# Substitutions in a nanobody against a DUF5082 family protein

The target was a DUF5082 family protein from Bacillaceae.

Target sequence: MRPLSYYLSFLQSALAEKKEQLKRLKSCEAELDGLQNELNQNQKLAKDPELTSKTWKGTLSNQFEEVREALSFSYKHISHNQLNSVLTSIENKIEEIKAEIQSLESNIAAETARIEREKREEREERAE

Starting nanobody, numbered sequentially along the chain: QVQLVESGGGLVQAGGSLRLSCTASGYTSGILFMAWYRQAPGKERELVAAITTGGSTFYADSVKGRFTISRDNTKNTVSLQMDSLKPEDTAVYYCNAAQADLSRGRLEDFWGQGTQVTVSS

The predicted pose of the binder on its target:
Amino acid sequence: MRPLSYYLSFLQSALAEKKEQLKRLKSCEAELDGLQNELNQNQKLAKDPELTSKTWKGTLSNQFEEVREALSFSYKHISHNQLNSVLTSIENKIEEIKAEIQSLESNIAAETARIEREKREEREERAE
Amino acid sequence: QVQLVESGGGLVQAGGSLRLSCTASGYTSGILFMAWYRQAPGKERELVAAITTGGSTFYADSVKGRFTISRDNTKNTVSLQMDSLKPEDTAVYYCNAAQADLSRGRLEDFWGQGTQVTVSS
Repeated sequence: MRPLSYYLSFLQSALAEKKEQLKRLKSCEAELDGLQNELNQNQKLAKDPELTSKTWKGTLSNQFEEVREALSFSYKHISHNQLNSVLTSIENKIEEIKAEIQSLESNIAAETARIEREKREEREERAE
Repeated sequence: QVQLVESGGGLVQAGGSLRLSCTASGYTSGILFMAWYRQAPGKERELVAAITTGGSTFYADSVKGRFTISRDNTKNTVSLQMDSLKPEDTAVYYCNAAQADLSRGRLEDFWGQGTQVTVSS
């Protein structure tokens, strides 16, 4: 009986660890979503139409447009390819942890029921 | 399928020490915890020590202060350092690993073949 109650306490500790991991991954996902939004905003600023050829004289305006296009491409690559890949990996890990939590909860419920059944059987034996 | 390979058992004098080792293989990333159980003849298999991936540990009262479980997360190896051994520690020791079974929504346990520990008085 009592060595098996150590098992229940251990399962509950493992569940608490997984719930904390889930919280941290969700927080990390939110931070990366925020970073992606910030990069998209900076890309929009780099394409600000106020920096048109009327604002810049001749050759400088052409060179500025080339830099703006290169910067916009770099932001798009970073925000679409690299961050999306990382976010996808985090989302996959979150789903894995949710499934592990469900499995732990199922085993905790089964162990709790087993312990309660054994306590009931002990009371019945003493009453007889 | 997860396979567990145990080593380190043997015969030792009372008061002596042994270190058991177990390495898990055949998995991708789903081992939630590893544990050592033991079974003496005529007795039920009992939990001795367990450790999670986060490092939380549990010990049976009969071994607290004498046994130490540790895990190498990079190799998925669990070890049990057994000090101040007593004749009552004589048993077959089994490595256990638990993995989430996504199709059944519960944990699946995997077991090693067992290693004999004998403590002579």

All structures and binding changes here were predicted by computation, not measured.

## CDR2 and neighbouring loops

The T52K/S56L mutant was predicted to be a far weaker binder than the incumbent, the starting nanobody. In CDR2, Thr52 and Ser56 had both hydrogen-bonded to target Glu17, and Thr52 had also packed against it and target Phe10 and Ala14. The mutant could not be placed reliably, perhaps because larger side chains had displaced both hydroxyls.

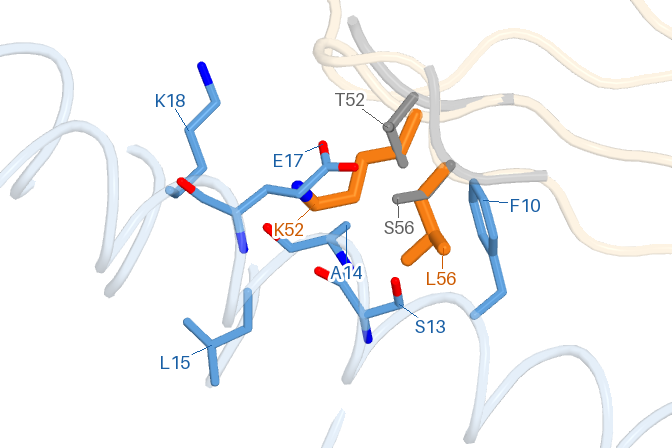
T52K/S56L overlaid on the incumbent's pose, with old side chains gray, new ones orange, and target residues, including Phe10, Ala14 and Glu17, blue. In every panel, a dashed line is a polar contact in that particular model; the text counts only contacts that most of the models share.

Against the incumbent, G30R/S56F was computed to bind far more weakly. Gly30 in CDR1 had only grazed target Glu96 and Glu100. Arginine might have complemented those acids, but phenylalanine could not replace serine's hydrogen bond to target Glu17, and no dependable complex emerged.

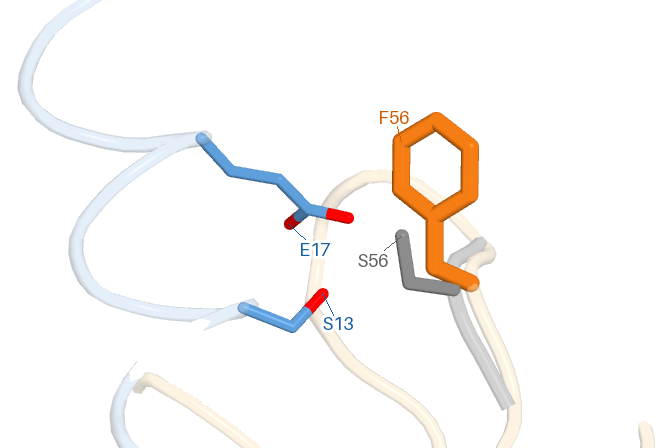
S56F overlaid on the incumbent's pose, beside target Ser13 and Glu17.

The L32R/G54R change badly hurt predicted binding. Binder Leu32 had rested against target Glu100, and the binder's Gly54 backbone had hydrogen-bonded to target Glu17. The mutant's placement was uncertain, suggesting that opposite charge alone was not enough near these glutamates.

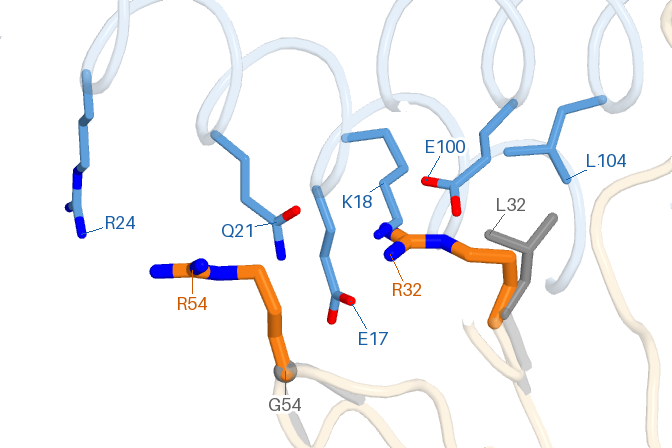
L32R/G54R overlaid on the incumbent's pose, near target Glu17, Lys18, Glu100 and Leu104.

With L32V/A50M in place, the binder fell far short of the incumbent in the model and had no clear pose. Valine shortened the side chain that had met target Glu100, while methionine lengthened the one against target Phe10. Either a gap or crowding could have been responsible.

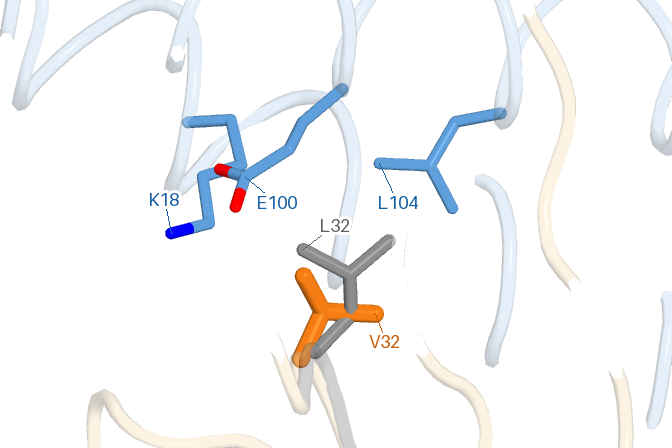
L32V overlaid on the incumbent's pose, near target Lys18, Glu100 and Leu104.

G54D/Y59L/G105H was predicted to strongly disfavor complex formation. Binder Tyr59 had made no consistent contact, and Gly105 in CDR3 had only brushed target Gln102, Ser103 and Ser106. Aspartate may have repelled target Glu17 where glycine had bonded to it, but there was no reliable structure to check.

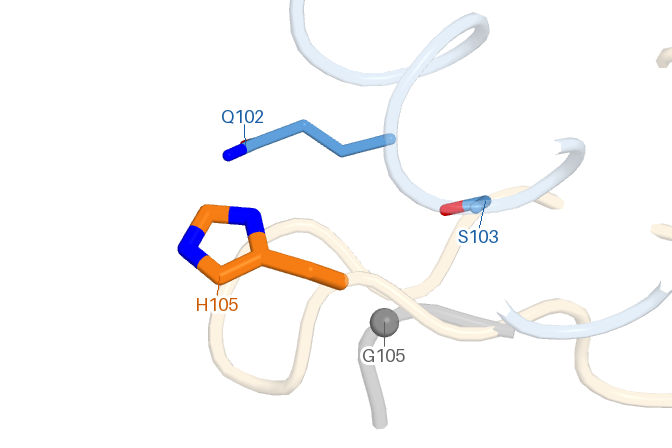
G105H beside target Gln102 and Ser103.

The G55K/S56I/Y59H mutant's modelled grip was far looser than before, with no settled binding mode. Binder Gly55 had scarcely reached target Glu17, and binder Tyr59 had lacked a steady partner. Removal of the Ser56 hydroxyl was therefore a plausible, though unisolated, cause. The starting nanobody remained the incumbent.

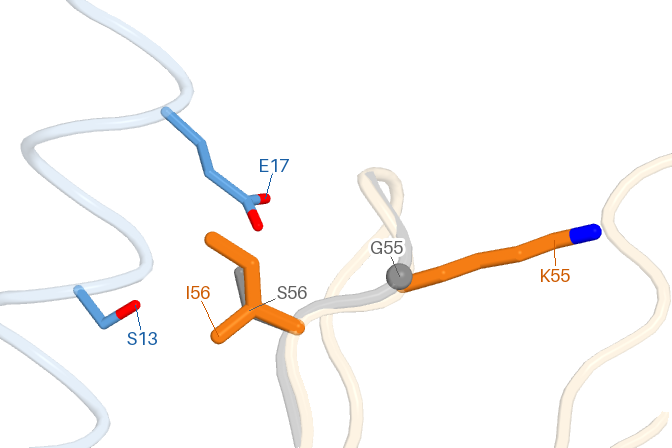
G55K/S56I overlaid on the incumbent's pose, beside target Ser13 and Glu17.

## The target's Phe10 patch and the binder's CDR3

The F33I/L102I mutant was predicted to be a stronger binder than the incumbent. Binder Phe33 had packed against target Phe10 and Leu11, whereas Ile33 kept only Phe10. In CDR3, Ile102 met target Ala99 as leucine had. Binder Ser29 gained packing against target Glu96, and binder Asp61 lost its hydrogen bond to target Tyr6. These contacts did not clearly explain the gain. Both substitutions were carried forward.

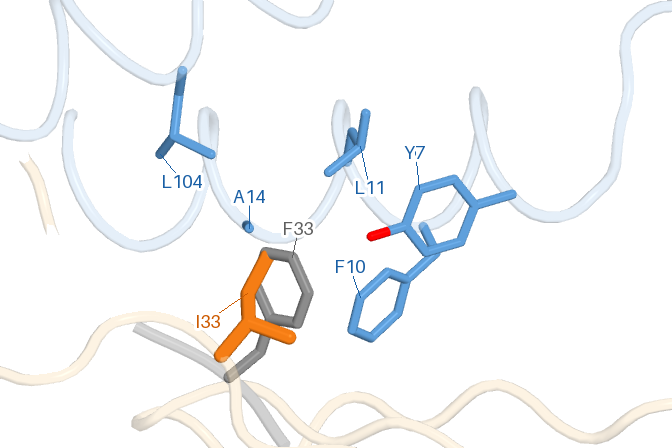
F33I among target Tyr7, Phe10, Leu11, Ala14 and Leu104.

Against this new incumbent, T52S/G105P was computed to bind more strongly. Binder Ser52 preserved threonine's packing against target Phe10 and Ala14 and its hydrogen bond to Glu17. Binder Pro105 preserved the backbone bond that glycine had by then formed with target Ser106.

Elsewhere, binder Ser56 gained packing against target Phe10, while binder Ile102 left target Ala99. Binder Arg106 traded a backbone bond to target Ser103 for packing against target Ser106 and Asn107. Proline may have stiffened CDR3 in a useful shape, although its effect was not separated from serine's. Both substitutions were kept.

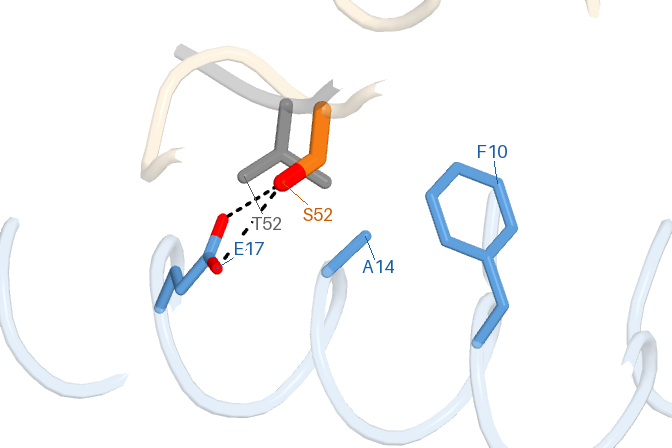
T52S beside target Phe10, Ala14 and Glu17.

The L32F/S56A/F58H change sharply reduced predicted binding and left the pose unresolved. Binder Leu32 had lain against target Lys18, Glu100 and Leu104, and binder Phe58 against target Tyr6, Tyr7 and Phe10. The more polar histidine may have suited that aromatic cluster poorly, and alanine removed a hydroxyl that had bonded to target Glu17.

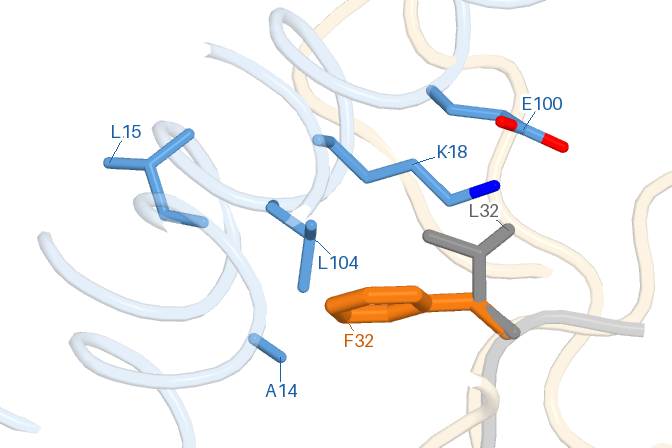
L32F overlaid on the incumbent's pose, near target Lys18, Glu100 and Leu104.

With T53I/L107S in place, the binder greatly underperformed the incumbent in the model, without a convincing pose. Binder Thr53 had only skimmed target Glu17 and Lys18, but binder Leu107 had packed against target Ser103 and Asn107 and made a backbone hydrogen bond to the latter. Serine was perhaps too small to maintain that packing.

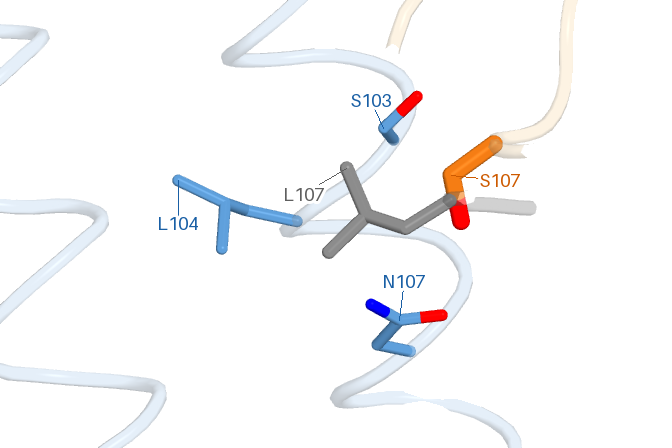
L107S beside target Ser103, Leu104 and Asn107.

L32W/A50W was expected to weigh heavily against complex formation. No trustworthy arrangement emerged. The tryptophans may have overfilled the spaces where binder Leu32 had met target Lys18, Glu100 and Leu104 and binder Ala50 had met target Phe10.

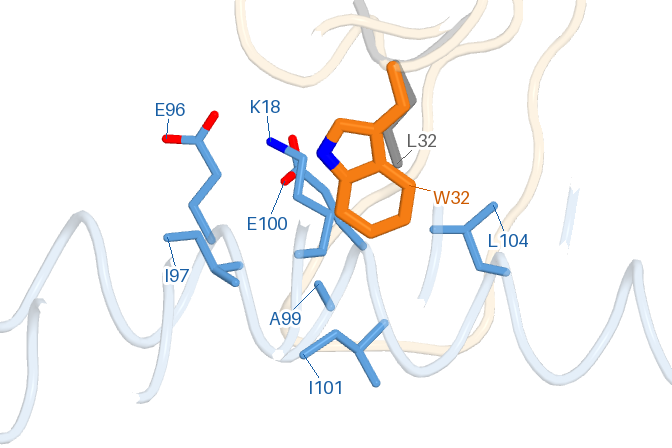
L32W overlaid on the incumbent's pose, near target Lys18, Glu96, Glu100 and Leu104.

## Around target Glu17

The S52T/S56T mutant's predicted grip was looser than before. Restored binder Thr52 made the same contacts as serine. Binder Thr56, however, only brushed target Phe10, Ser13 and Glu17, losing serine's packing and hydrogen bond. Its extra methyl may have hindered placement of the hydroxyl, though the reversion could also have contributed.

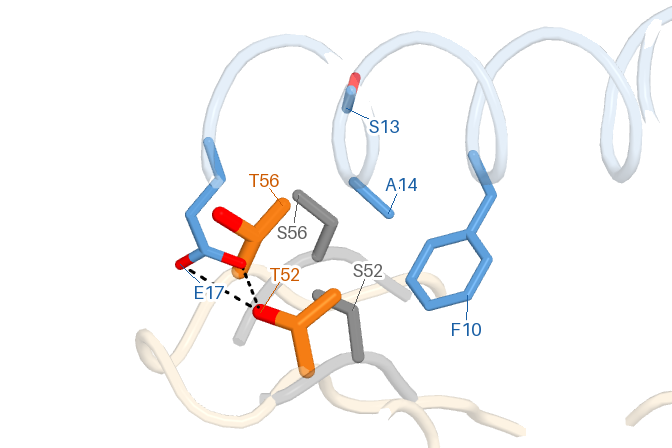
S52T/S56T beside target Phe10, Ser13, Ala14 and Glu17.

The G54P/S56N mutant was modelled as a much weaker binder than the incumbent. Binder Pro54 packed against target Glu17 but lost glycine's backbone bond to it, consistent with proline's lack of an amide hydrogen. Binder Asn56 still bonded to Glu17 but no longer packed against target Phe10, and binder Ser52 lost its packing against target Ala14.

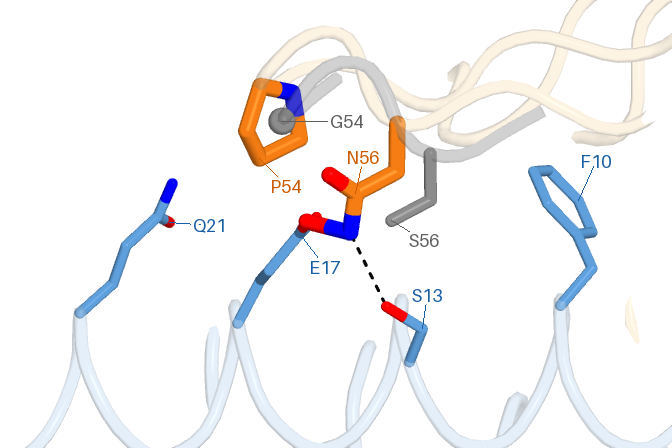
G54P/S56N beside target Phe10, Ser13, Glu17 and Gln21.

Compared with the incumbent, T53H/S56I/L107Y came out weaker in predicted binding. Binder His53 stayed peripheral, like threonine. Binder Ile56 packed against target Phe10, Ser13 and Glu17 without serine's hydrogen bond, and binder Ser52 again lost target Ala14. Binder Tyr107 kept leucine's packing partners and hydrogen-bonded to target Asn107, though the backbone bond was gone. The new contacts apparently did not repay those losses.

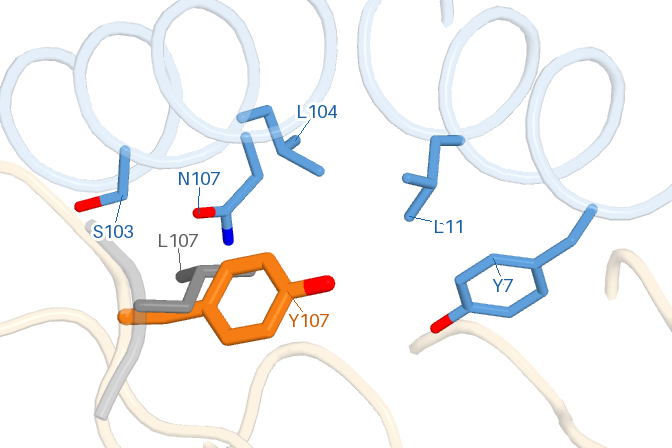
L107Y among target Tyr7, Leu11, Ser103, Leu104 and Asn107.

## Along the target's Glu100 helix

The G30N/Q99K/I102R change helped predicted binding. Binder Gly30 had made a backbone hydrogen bond to target Glu96, whereas Asn30 packed against target Glu100 and hydrogen-bonded to it, a natural pairing of amide and carboxylate. Binder Lys99, like glutamine, had no steady contact, and binder Arg102 just reached target Glu96 and Ala99, where isoleucine had been disengaged. Both the new bond and added positive charge near this acidic stretch may have contributed. All three substitutions were carried forward.

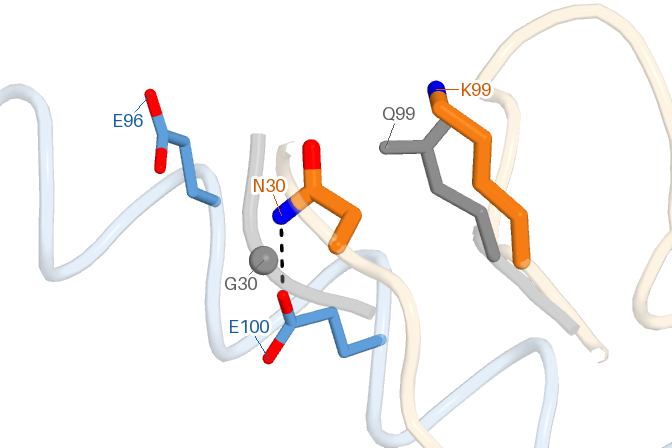
G30N/Q99K shown with target Glu96 and Glu100.

With L32Q/L107I in place, the binder was predicted to trail the incumbent by a wide margin and had no reliable pose. Glutamine put a polar group where binder Leu32 had met target Glu100 and Leu104. Isoleucine changed the branching against target Ser103 and Asn107. Either could have spoiled the fit.

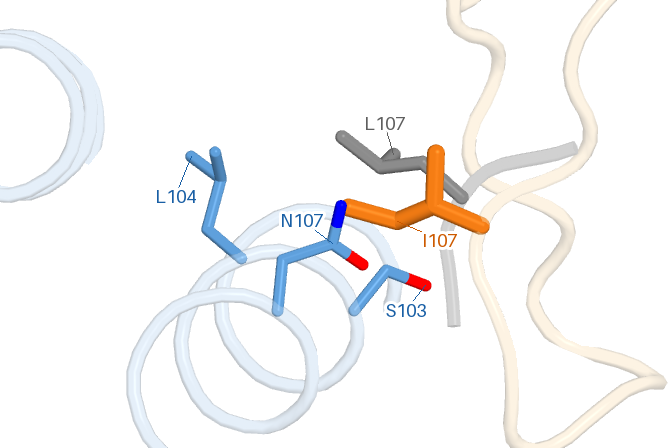
L107I overlaid on the incumbent's pose, beside target Ser103, Leu104 and Asn107.

L32R/A50L strongly disfavored complex formation in the model, leaving the binding mode undefined. Arginine brought charge to leucine's place beside target Leu104, while binder Leu50 added bulk where alanine had met target Phe10. Both echoed earlier losses, but neither was tested alone.

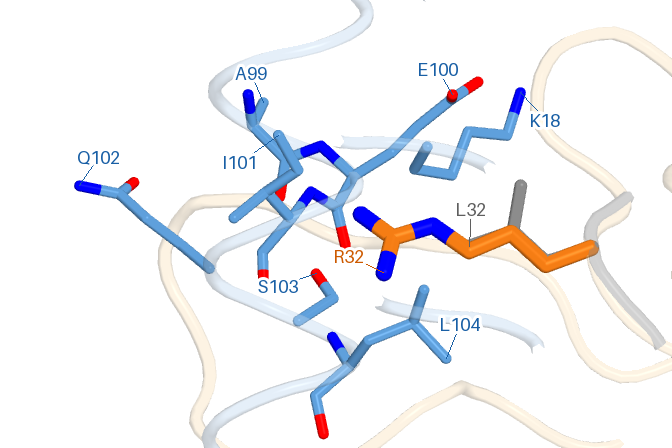
L32R overlaid on the incumbent's pose, near target Lys18, Glu100 and Leu104.

The I33M/L107F mutant's computed grip was looser than before. Binder Met33 retained the contact with target Phe10, binder Phe107 added target Leu11 and Leu104 to leucine's partners, and framework Lys64 reached target Tyr6. However, the backbone bond to target Asn107 disappeared, as did binder Asn30's bond to target Glu100 and binder Ser52's packing against target Ala14. Broader packing seemed to come at the expense of polar fit.

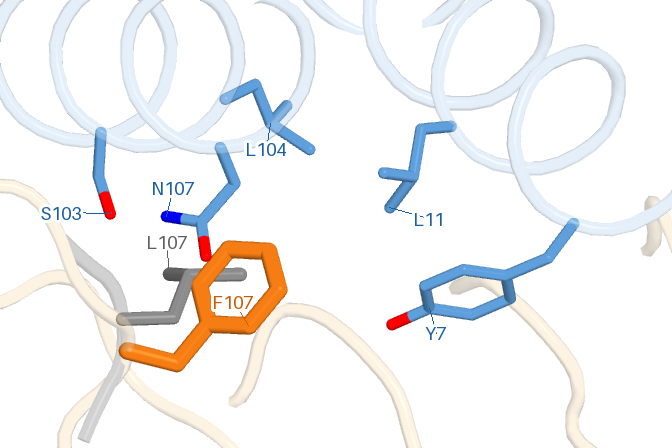
L107F among target Tyr7, Leu11, Ser103, Leu104 and Asn107.

## The whole interface

The best design carried G30N/F33I/T52S/Q99K/L102R/G105P. It was predicted to bind far better than the starting nanobody, through a confidently modelled interface.

Final sequence: QVQLVESGGGLVQAGGSLRLSCTASGYTSNILIMAWYRQAPGKERELVAAISTGGSTFYADSVKGRFTISRDNTKNTVSLQMDSLKPEDTAVYYCNAAKADRSRPRLEDFWGQGTQVTVSS

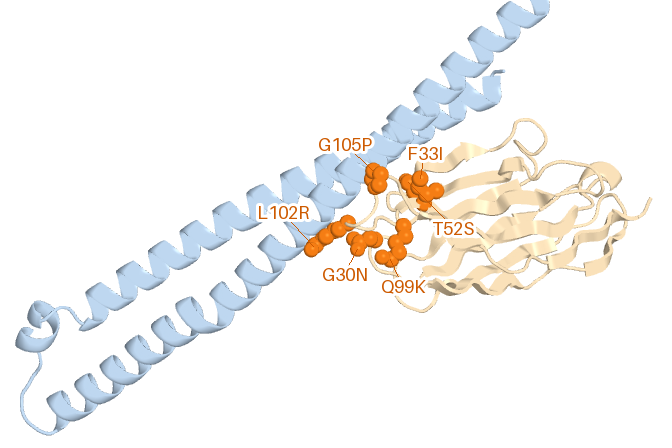
The final complex, with the target pale blue, the binder pale orange, and side chains that differ from the start as orange spheres.

On the target's aromatic patch of Tyr6, Tyr7 and Phe10, the predictions favored a hydrophobic cover of binder Ile33, Leu47, Ala50 and Phe58. At target Glu17, they favored small hydrogen-bonding partners: binder Ser52, Ser56 and the Gly54 backbone.

Along the other helix, they favored an amide at binder position 30 against target Glu100, which binder Ala100 also touched, and leucine at binder position 32 against target Glu100 and Leu104. Binder Pro105 and Leu107 supplied backbone bonds to target Ser106 and Asn107, with binder Arg106 packing against target Ser106 and Ala110. Positive charge was accommodated at peripheral binder positions 99 and 102.

The predictions disfavored every mutant that enlarged binder Ala50 or replaced binder Leu32, Gly54, Ser56 or Leu107, although substitutions always came in groups, so individual blame remained an inference. Overall, they favored compact side chains and preserved hydrogen bonds over extra bulk or charge in the centre of the interface.